# Substitutions in a nanobody against protease B inhibitor 2

Target, protease B inhibitor 2 from Phaffomycetaceae: MSEKKSFIITLKEDATDPAIEKVKSFIKSIGGEISHEFSLIKGFSAKLPTTHVSSVEGDEAVATIEEDSEVHIQK

Starting nanobody (VHH): QVQLVESGGGLVQAGGSLRLSCAASGFTSDDRVAAWYRQAPGKEREWVAAIFISDGTTKYADSVKGRFTISRDNAKNTVYLQMNSLKPEDTAVYYCYVYDGNSYWGQGTQVTVSA

This is the structural model for those sequences.
Amino acid sequence: MSEKKSFIITLKEDATDPAIEKVKSFIKSIGGEISHEFSLIKGFSAKLPTTHVSSVEGDEAVATIEEDSEVHIQK
Amino acid sequence: QVQLVESGGGLVQAGGSLRLSCAASGFTSDDRVAAWYRQAPGKEREWVAAIFISDGTTKYADSVKGRFTISRDNAKNTVYLQMNSLKPEDTAVYYCYVYDGNSYWGQGTQVTVSA
Repeated sequence: MSEKKSFIITLKEDATDPAIEKVKSFIKSIGGEISHEFSLIKGFSAKLPTTHVSSVEGDEAVATIEEDSEVHIQK
Repeated sequence: QVQLVESGGGLVQAGGSLRLSCAASGFTSDDRVAAWYRQAPGKEREWVAAIFISDGTTKYADSVKGRFTISRDNAKNTVYLQMNSLKPEDTAVYYCYVYDGNSYWGQGTQVTVSA
């Protein structure tokens, strides 16, 4: 069964606005959800199925994709 | 208003081929992404392939790379999934999906691959 996790995704500096929107639309199309769009850099956080991370990473507009593993239960 | 109708499913022997079609209507823009999902009995629905309608860019799940090809014919508002080298593990209901800011699902078409 696929598991969804949070990722931090950054785009290449030369990525166009349409290319960035295509990445977001693709993430939605594979069952993902955009969590937060960054204001200071080209990037966003998203939850997506871990089995499809390679398909996002392979997009030519994507510079990096890293698991947001800060899910820490501070209790 | 928006309708997605899948066709082309059926029973096929392992190693065989099928071509699925998804006819779309009611969309006002080609700024959308179409995809195929599949759901095998007792499993969650999983993404298989996607295509951007405007420019034809394609993406595939690792499990189908090299065997399946997604394509589109914008004049017919139709998306296809060519499935080659079919395996029993490909047995599922296949769903057409479109995202244009909203999500739309078809009714599904059964694909059964026998040994």

The site was a largely helical surface built around the target's Lys22, Ser25, Phe26, Lys28, Ser29 and Ile30. Numbering runs sequentially along each chain, not by an antibody scheme. All structures and binding outcomes here were computed, and only experiments could confirm them.

In the starting model, the binder's CDR2 loop covered target Lys22 and Phe26. Binder Phe52 lay against both, Ala50 and Lys59 touched the phenylalanine, and Asp55 and Thr57 held the lysine through a salt bridge and a hydrogen bond. Binder Val33 in CDR1, with Tyr97 and Tyr99 in CDR3, covered target Ser25, Lys28 and Ser29, while framework residues including Tyr37 and Trp47 extended the interface. A script chose the substitutions, making each variant from the running best.

## Alanine 50 to tyrosine, phenylalanine 52 to glutamine, tyrosine 99 to glutamate

This variant scored far below the starting design and had no reliable pose. A tyrosine may have crowded target Phe26 where the small alanine had fitted, while the other substitutions removed rings that had covered target Lys22, Phe26, Ser25 and Lys28. Their effects could not be separated.

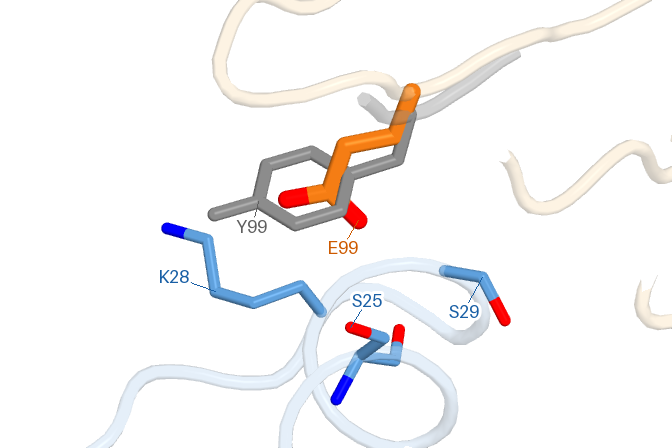
Tyrosine 99 to glutamate, overlaid on the earlier pose, with the old side chain gray, the new one orange and target Ser25, Lys28 and Ser29 blue. Each close-up shows one of several predicted models, with close polar atoms joined by dashes; a bond that most other predictions lack is treated as absent in the text.

## Valine 33 to lysine, phenylalanine 52 to tyrosine, tyrosine 97 to serine

The modelled interaction got much weaker than the start's, and the binder could not be placed with confidence. Its Val33 and Tyr97 had both rested on target Ser29. Putting a long, charged side chain there while removing a neighbouring ring plausibly spoiled the fit, whatever the added hydroxyl at 52 did.

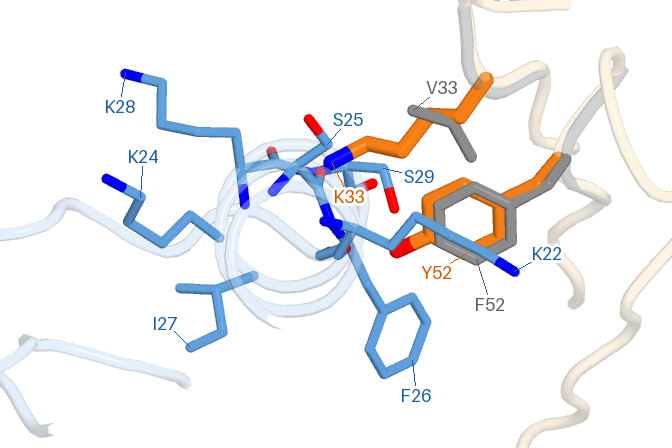
Phenylalanine 52 to tyrosine and valine 33 to lysine, overlaid on the earlier pose near target Lys22, Ser25, Phe26 and Ser29.

## Aspartate 55 to tyrosine, lysine 59 to arginine, tyrosine 99 to arginine

These substitutions were predicted to diminish binding sharply. No dependable structure emerged, but tyrosine could not replace the charge that binder Asp55 had offered target Lys22. An arginine at 99 might also have been repelled by target Lys28.

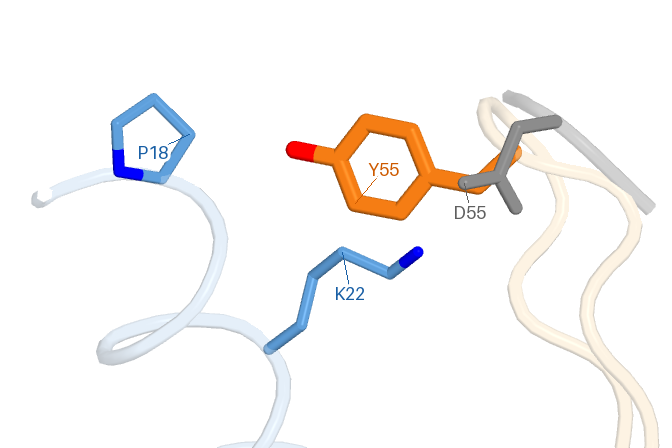
Aspartate 55 to tyrosine, superimposed on the earlier pose beside target Pro18 and Lys22.

## Aspartate 55 to asparagine, tyrosine 99 to serine

The pair scored far below the start, with its placement uncertain. Asparagine kept aspartate's size but lacked the charge for a salt bridge to target Lys22, and serine was probably too short to cover target Ser25 and Lys28. Either loss could have mattered.

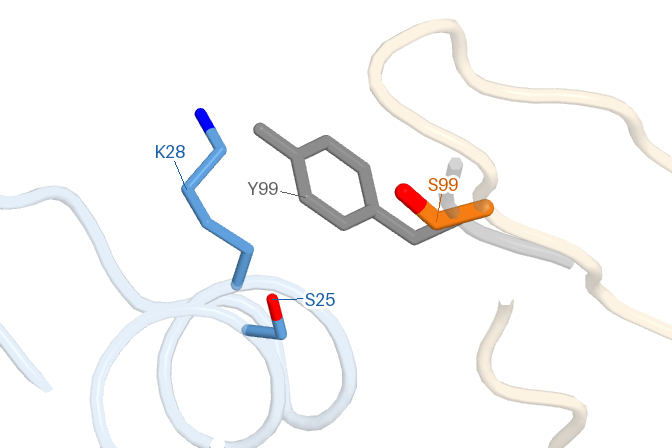
Tyrosine 99 to serine, set on the earlier pose with target Ser25 and Lys28.

## Lysine 59 to isoleucine

This substitution alone made the modelled interaction much weaker. Binder Lys59 had lain against target Phe26 and formed a salt bridge with target Asp59. The new contacts were uncertain, but a shorter, branched, uncharged side chain seemed poorly suited to that double role.

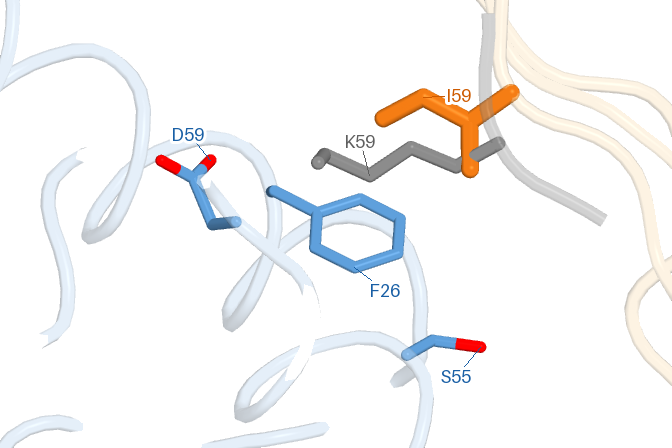
Lysine 59 to isoleucine beside target Phe26, Ser55 and Asp59.

## Valine 33 to leucine, phenylalanine 52 to tryptophan, serine 54 to glycine

The variant scored below the start and gave no trustworthy pose. It enlarged side chains facing the target helix between Lys22 and Ser29, perhaps in incompatible ways. Binder Ser54 had made no stable contact, although glycine there could have loosened CDR2.

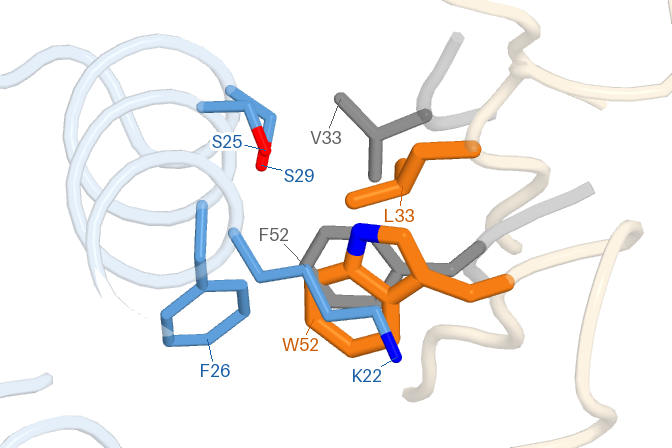
Phenylalanine 52 to tryptophan and valine 33 to leucine, with target Lys22, Ser25, Phe26 and Ser29.

## Threonine 57 to asparagine

Asparagine was predicted to diminish binding. Binder Thr57 had hydrogen-bonded to target Lys22, whereas Asn57 found no lasting partner, and a hydrogen bond from binder Asp62 to target Ser54 also disappeared. Polarity alone was apparently insufficient without suitable geometry.

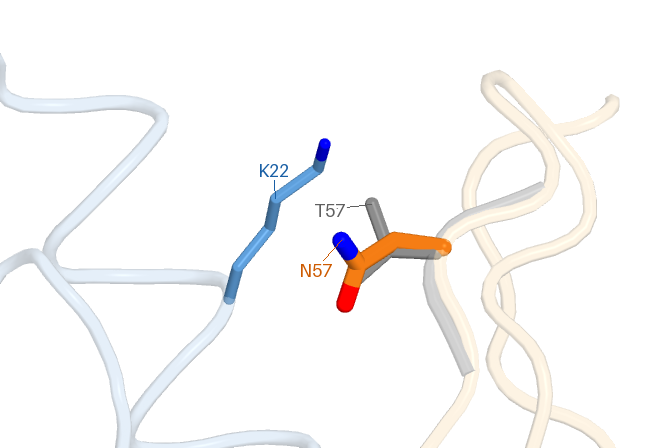
Threonine 57 to asparagine next to target Lys22.

## Phenylalanine 52 to histidine, aspartate 55 to tyrosine

The modelled interaction got weaker, leaving the starting design as the running best. The pose was unresolved. Likely costs were the lost charge pairing with target Lys22 and a smaller, more polar ring where phenylalanine had met target Lys22 and Phe26.

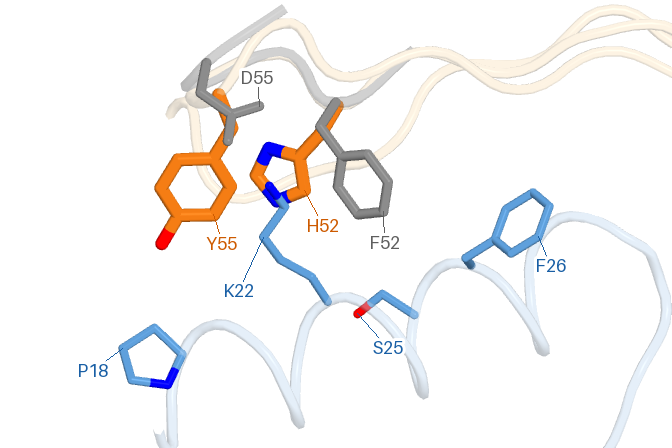
Phenylalanine 52 to histidine and aspartate 55 to tyrosine, overlaid on the earlier pose near target Pro18, Lys22, Ser25 and Phe26.

## Valine 33 to isoleucine, threonine 57 to valine

This variant scored above the start and became the running best, carrying both substitutions forward. Binder Ile33 kept valine's contacts with target Ser25 and Ser29 and, with its extra carbon, also reached Phe26, which binder Phe52 no longer touched. Binder Val57 gave up the hydrogen bond to target Lys22 and only grazed it. The added packing at 33 seemed the likelier source of the gain, though it was not tested alone.

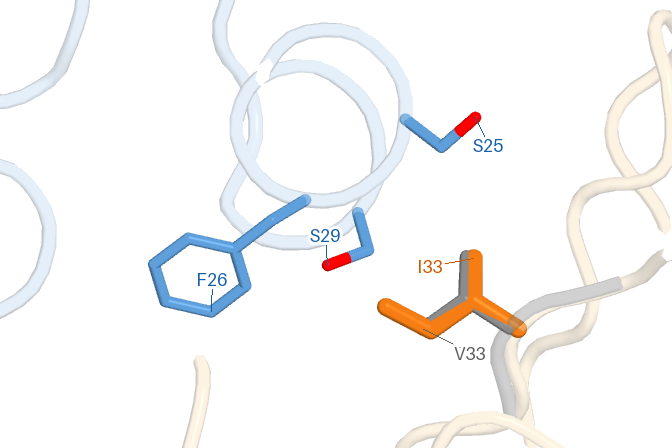
Valine 33 to isoleucine against target Ser25, Phe26 and Ser29.

## Phenylalanine 52 to aspartate, lysine 59 to leucine

Predicted binding fell far below that of the new running best, and no reliable pose was found. Aspartate might have paired with target Lys22, but it lacked the ring that had lain along that side chain. Leucine also forfeited the salt bridge to target Asp59.

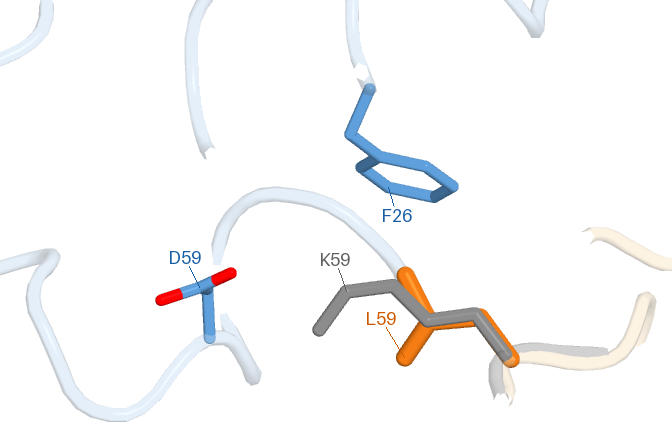
Lysine 59 to leucine, placed on the earlier pose with target Phe26 and Asp59.

## Isoleucine 33 to leucine, phenylalanine 52 to aspartate, lysine 59 to leucine

The modelled interaction again got much weaker, without a settled structure. Leucine moved the branch point of the side chain that had reached target Phe26. Because the other two substitutions had already fared badly together, this said little about position 33.

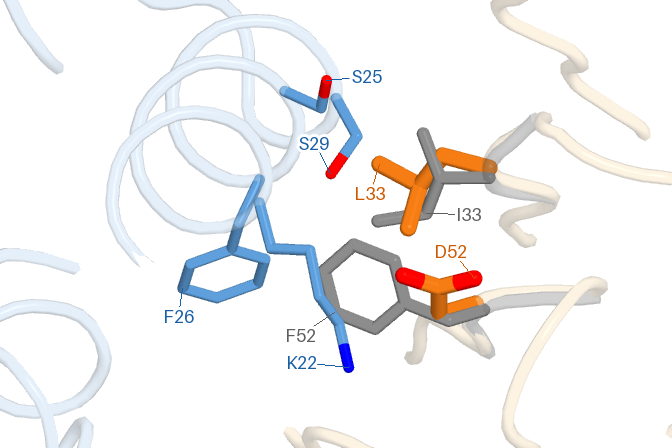
Isoleucine 33 to leucine and phenylalanine 52 to aspartate, overlaid on the earlier pose near target Lys22, Ser25, Phe26 and Ser29.

## Phenylalanine 52 to leucine, aspartate 55 to glycine, asparagine 102 to glycine

This combination scored far below the running best and could not be positioned reliably. It removed both the ring and the negative charge that had met target Lys22, a plausible cause. Binder Asn102 had no persistent contact, but the glycines may have made their loops more mobile.

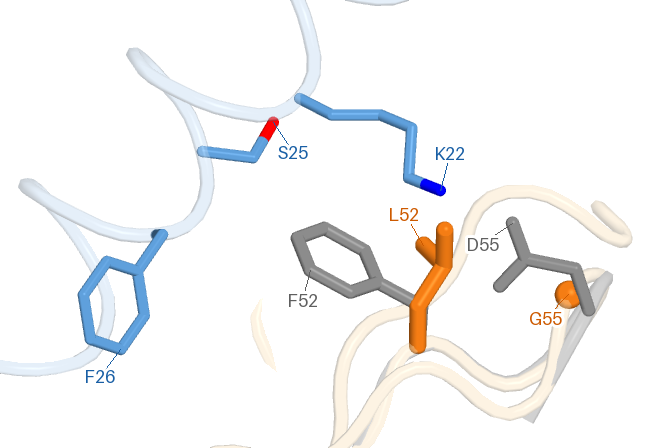
Phenylalanine 52 to leucine and aspartate 55 to glycine, superimposed on the earlier pose by target Lys22, Ser25 and Phe26.

## Phenylalanine 52 to valine, tyrosine 99 to glutamate

Together these were predicted to diminish binding greatly, and the new contacts remained unknown. Rings that had rested on target Lys22 and Lys28 were both gone. Lysine's long hydrocarbon stem can make a good surface for a ring, and any attraction between binder Glu99 and target Lys28 apparently failed to compensate.

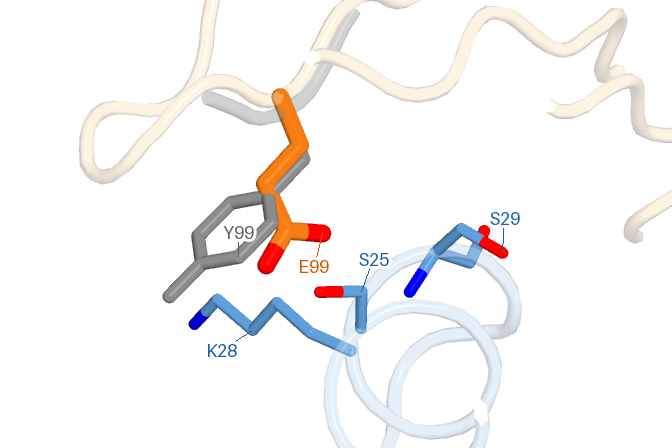
Tyrosine 99 to glutamate, set on the earlier pose beside target Ser25, Lys28 and Ser29.

## Lysine 59 to tryptophan

The variant scored far below the running best. Binder Trp59 still lay against target Phe26, but the salt bridge to target Asp59 became a hydrogen bond, and binder Tyr99 lost contact with target Ser25. In this setting, the larger side chain seemed to surrender a charge pair without gaining useful packing.

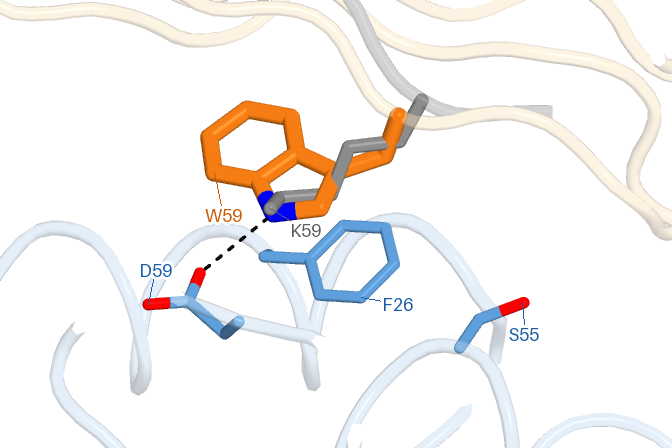
Lysine 59 to tryptophan with target Phe26, Ser55 and Asp59.

## Phenylalanine 52 to isoleucine, tyrosine 97 to alanine

This pair was predicted to diminish binding sharply relative to the running best, and it had no dependable pose. Smaller aliphatic side chains replaced the rings that had covered target Lys22 and Ser29, probably leaving gaps along the helix.

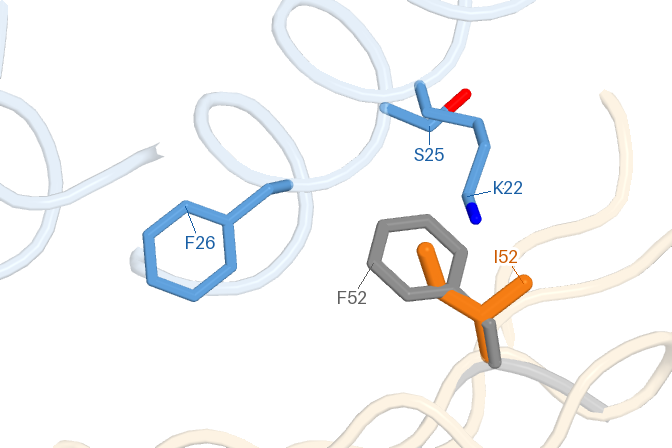
Phenylalanine 52 to isoleucine, overlaid on the earlier pose with target Lys22, Ser25 and Phe26.

## Phenylalanine 52 to tryptophan, lysine 59 to tryptophan, aspartate 100 to glutamine

The modelled interaction got stronger, and all three substitutions passed into the running best. Where binder Phe52 had touched only target Lys22, Trp52 spread across Glu21, Lys22 and Ser25. Binder Trp59 lost the link to target Asp59 but met both Lys22 and Phe26, and binder Val57 now settled against Lys22. Position 100 made no stable contact before or after. Elsewhere, binder Tyr37, Trp47 and Ala50 lost their packing against target Ile30, Ser55 and Phe26, respectively.

Binder Trp59 had been strongly unfavorable alone, and Trp52 had appeared in a lower-scoring variant, so context mattered. The rings may have cooperated in enclosing target Lys22, although removing the charge at 100 could also have contributed.

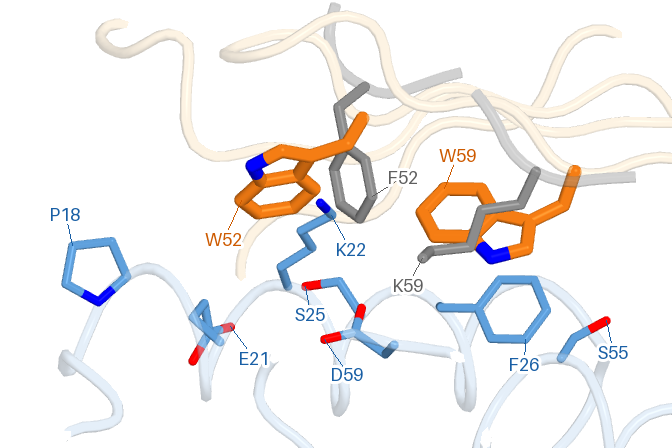
Phenylalanine 52 to tryptophan and lysine 59 to tryptophan, with target Glu21, Lys22, Ser25, Phe26 and Asp59.

## Valine 57 to threonine

Restoring threonine was predicted to boost binding and gave a new running best. Similar in shape to valine, it kept the packing against target Lys22 while its hydroxyl recovered the hydrogen bond, the likely reason for the gain.

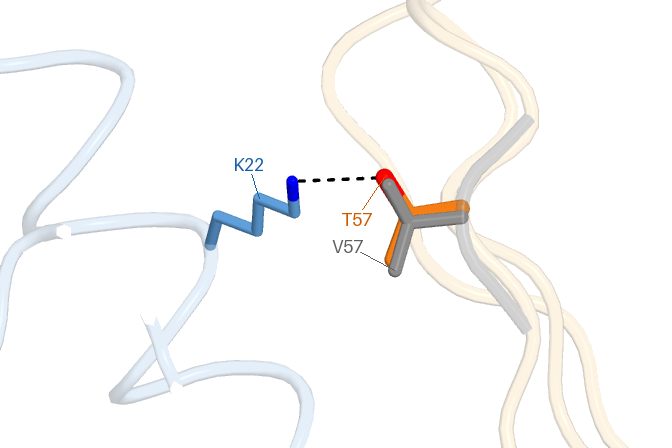
Valine 57 to threonine beside target Lys22.

## Tryptophan 52 to glutamine, tyrosine 97 to leucine

The pair scored far below the running best, with an uncertain pose. Glutamine lacked the broad face that had covered target Glu21, Lys22 and Ser25. Binder Tyr97 had touched target Ser29 and hydrogen-bonded to the Lys28 backbone, a bond that leucine's side chain could not make.

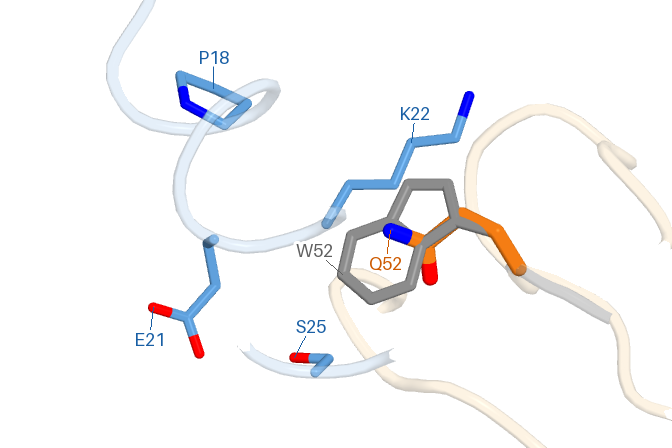
Tryptophan 52 to glutamine, placed on the earlier pose near target Pro18, Glu21, Lys22 and Ser25.

## Isoleucine 33 to valine, aspartate 55 to threonine

The modelled interaction got weaker, and neither substitution was kept. Binder Val33 no longer reached target Phe26. Binder Thr55 only brushed target Lys22 where aspartate had formed a salt bridge, and binder Thr57 lost its hydrogen bond to that lysine.

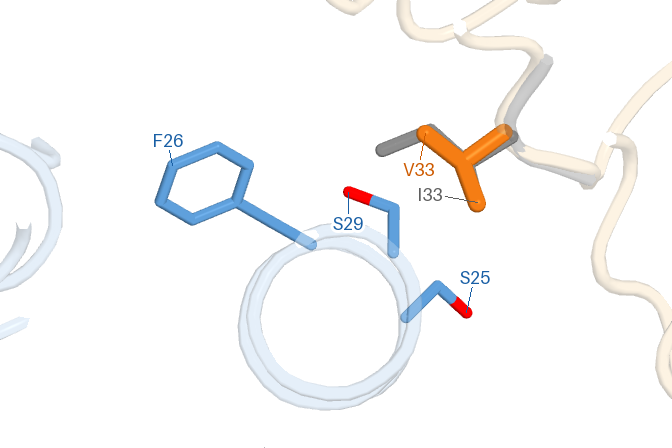
Isoleucine 33 to valine with target Ser25, Phe26 and Ser29.

## What the predictions favored

The best design carried Ile33, Trp52, Trp59 and Gln100, with Thr57 restored. It scored far above the start, and its interface was confidently predicted.

Final nanobody: QVQLVESGGGLVQAGGSLRLSCAASGFTSDDRIAAWYRQAPGKEREWVAAIWISDGTTWYADSVKGRFTISRDNAKNTVYLQMNSLKPEDTAVYYCYVYQGNSYWGQGTQVTVSA

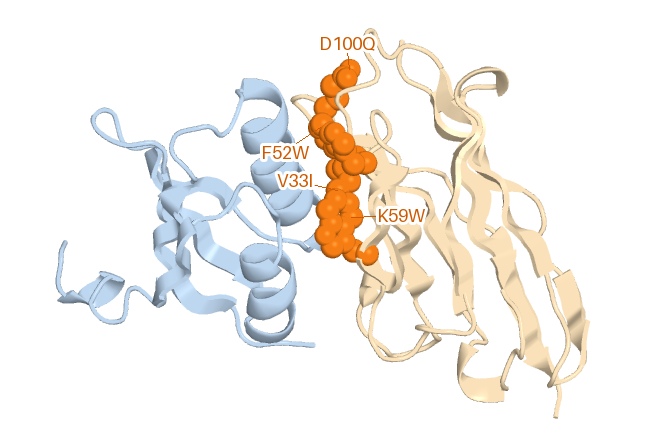
The final complex, with the target pale blue, the binder pale orange and side chains differing from the start as orange spheres.

The predictions favored surrounding target Lys22 with a negative charge at binder position 55, a small hydroxyl-bearing side chain at 57, and tryptophans at 52 and 59, introduced together alongside Gln100. Target Phe26 was met by the binder's hydrophobic Ile33, Trp47 and Trp59. Binder tyrosines at 37, 97 and 99 covered the rest of the helix, with Tyr37 and Tyr97 hydrogen-bonding to the target backbone. The predictions argued against combinations that shrank the rings at 52, 97 or 99 or removed the charge at 55, against asparagine at 57, and against replacing Lys59 with isoleucine or tryptophan on its own.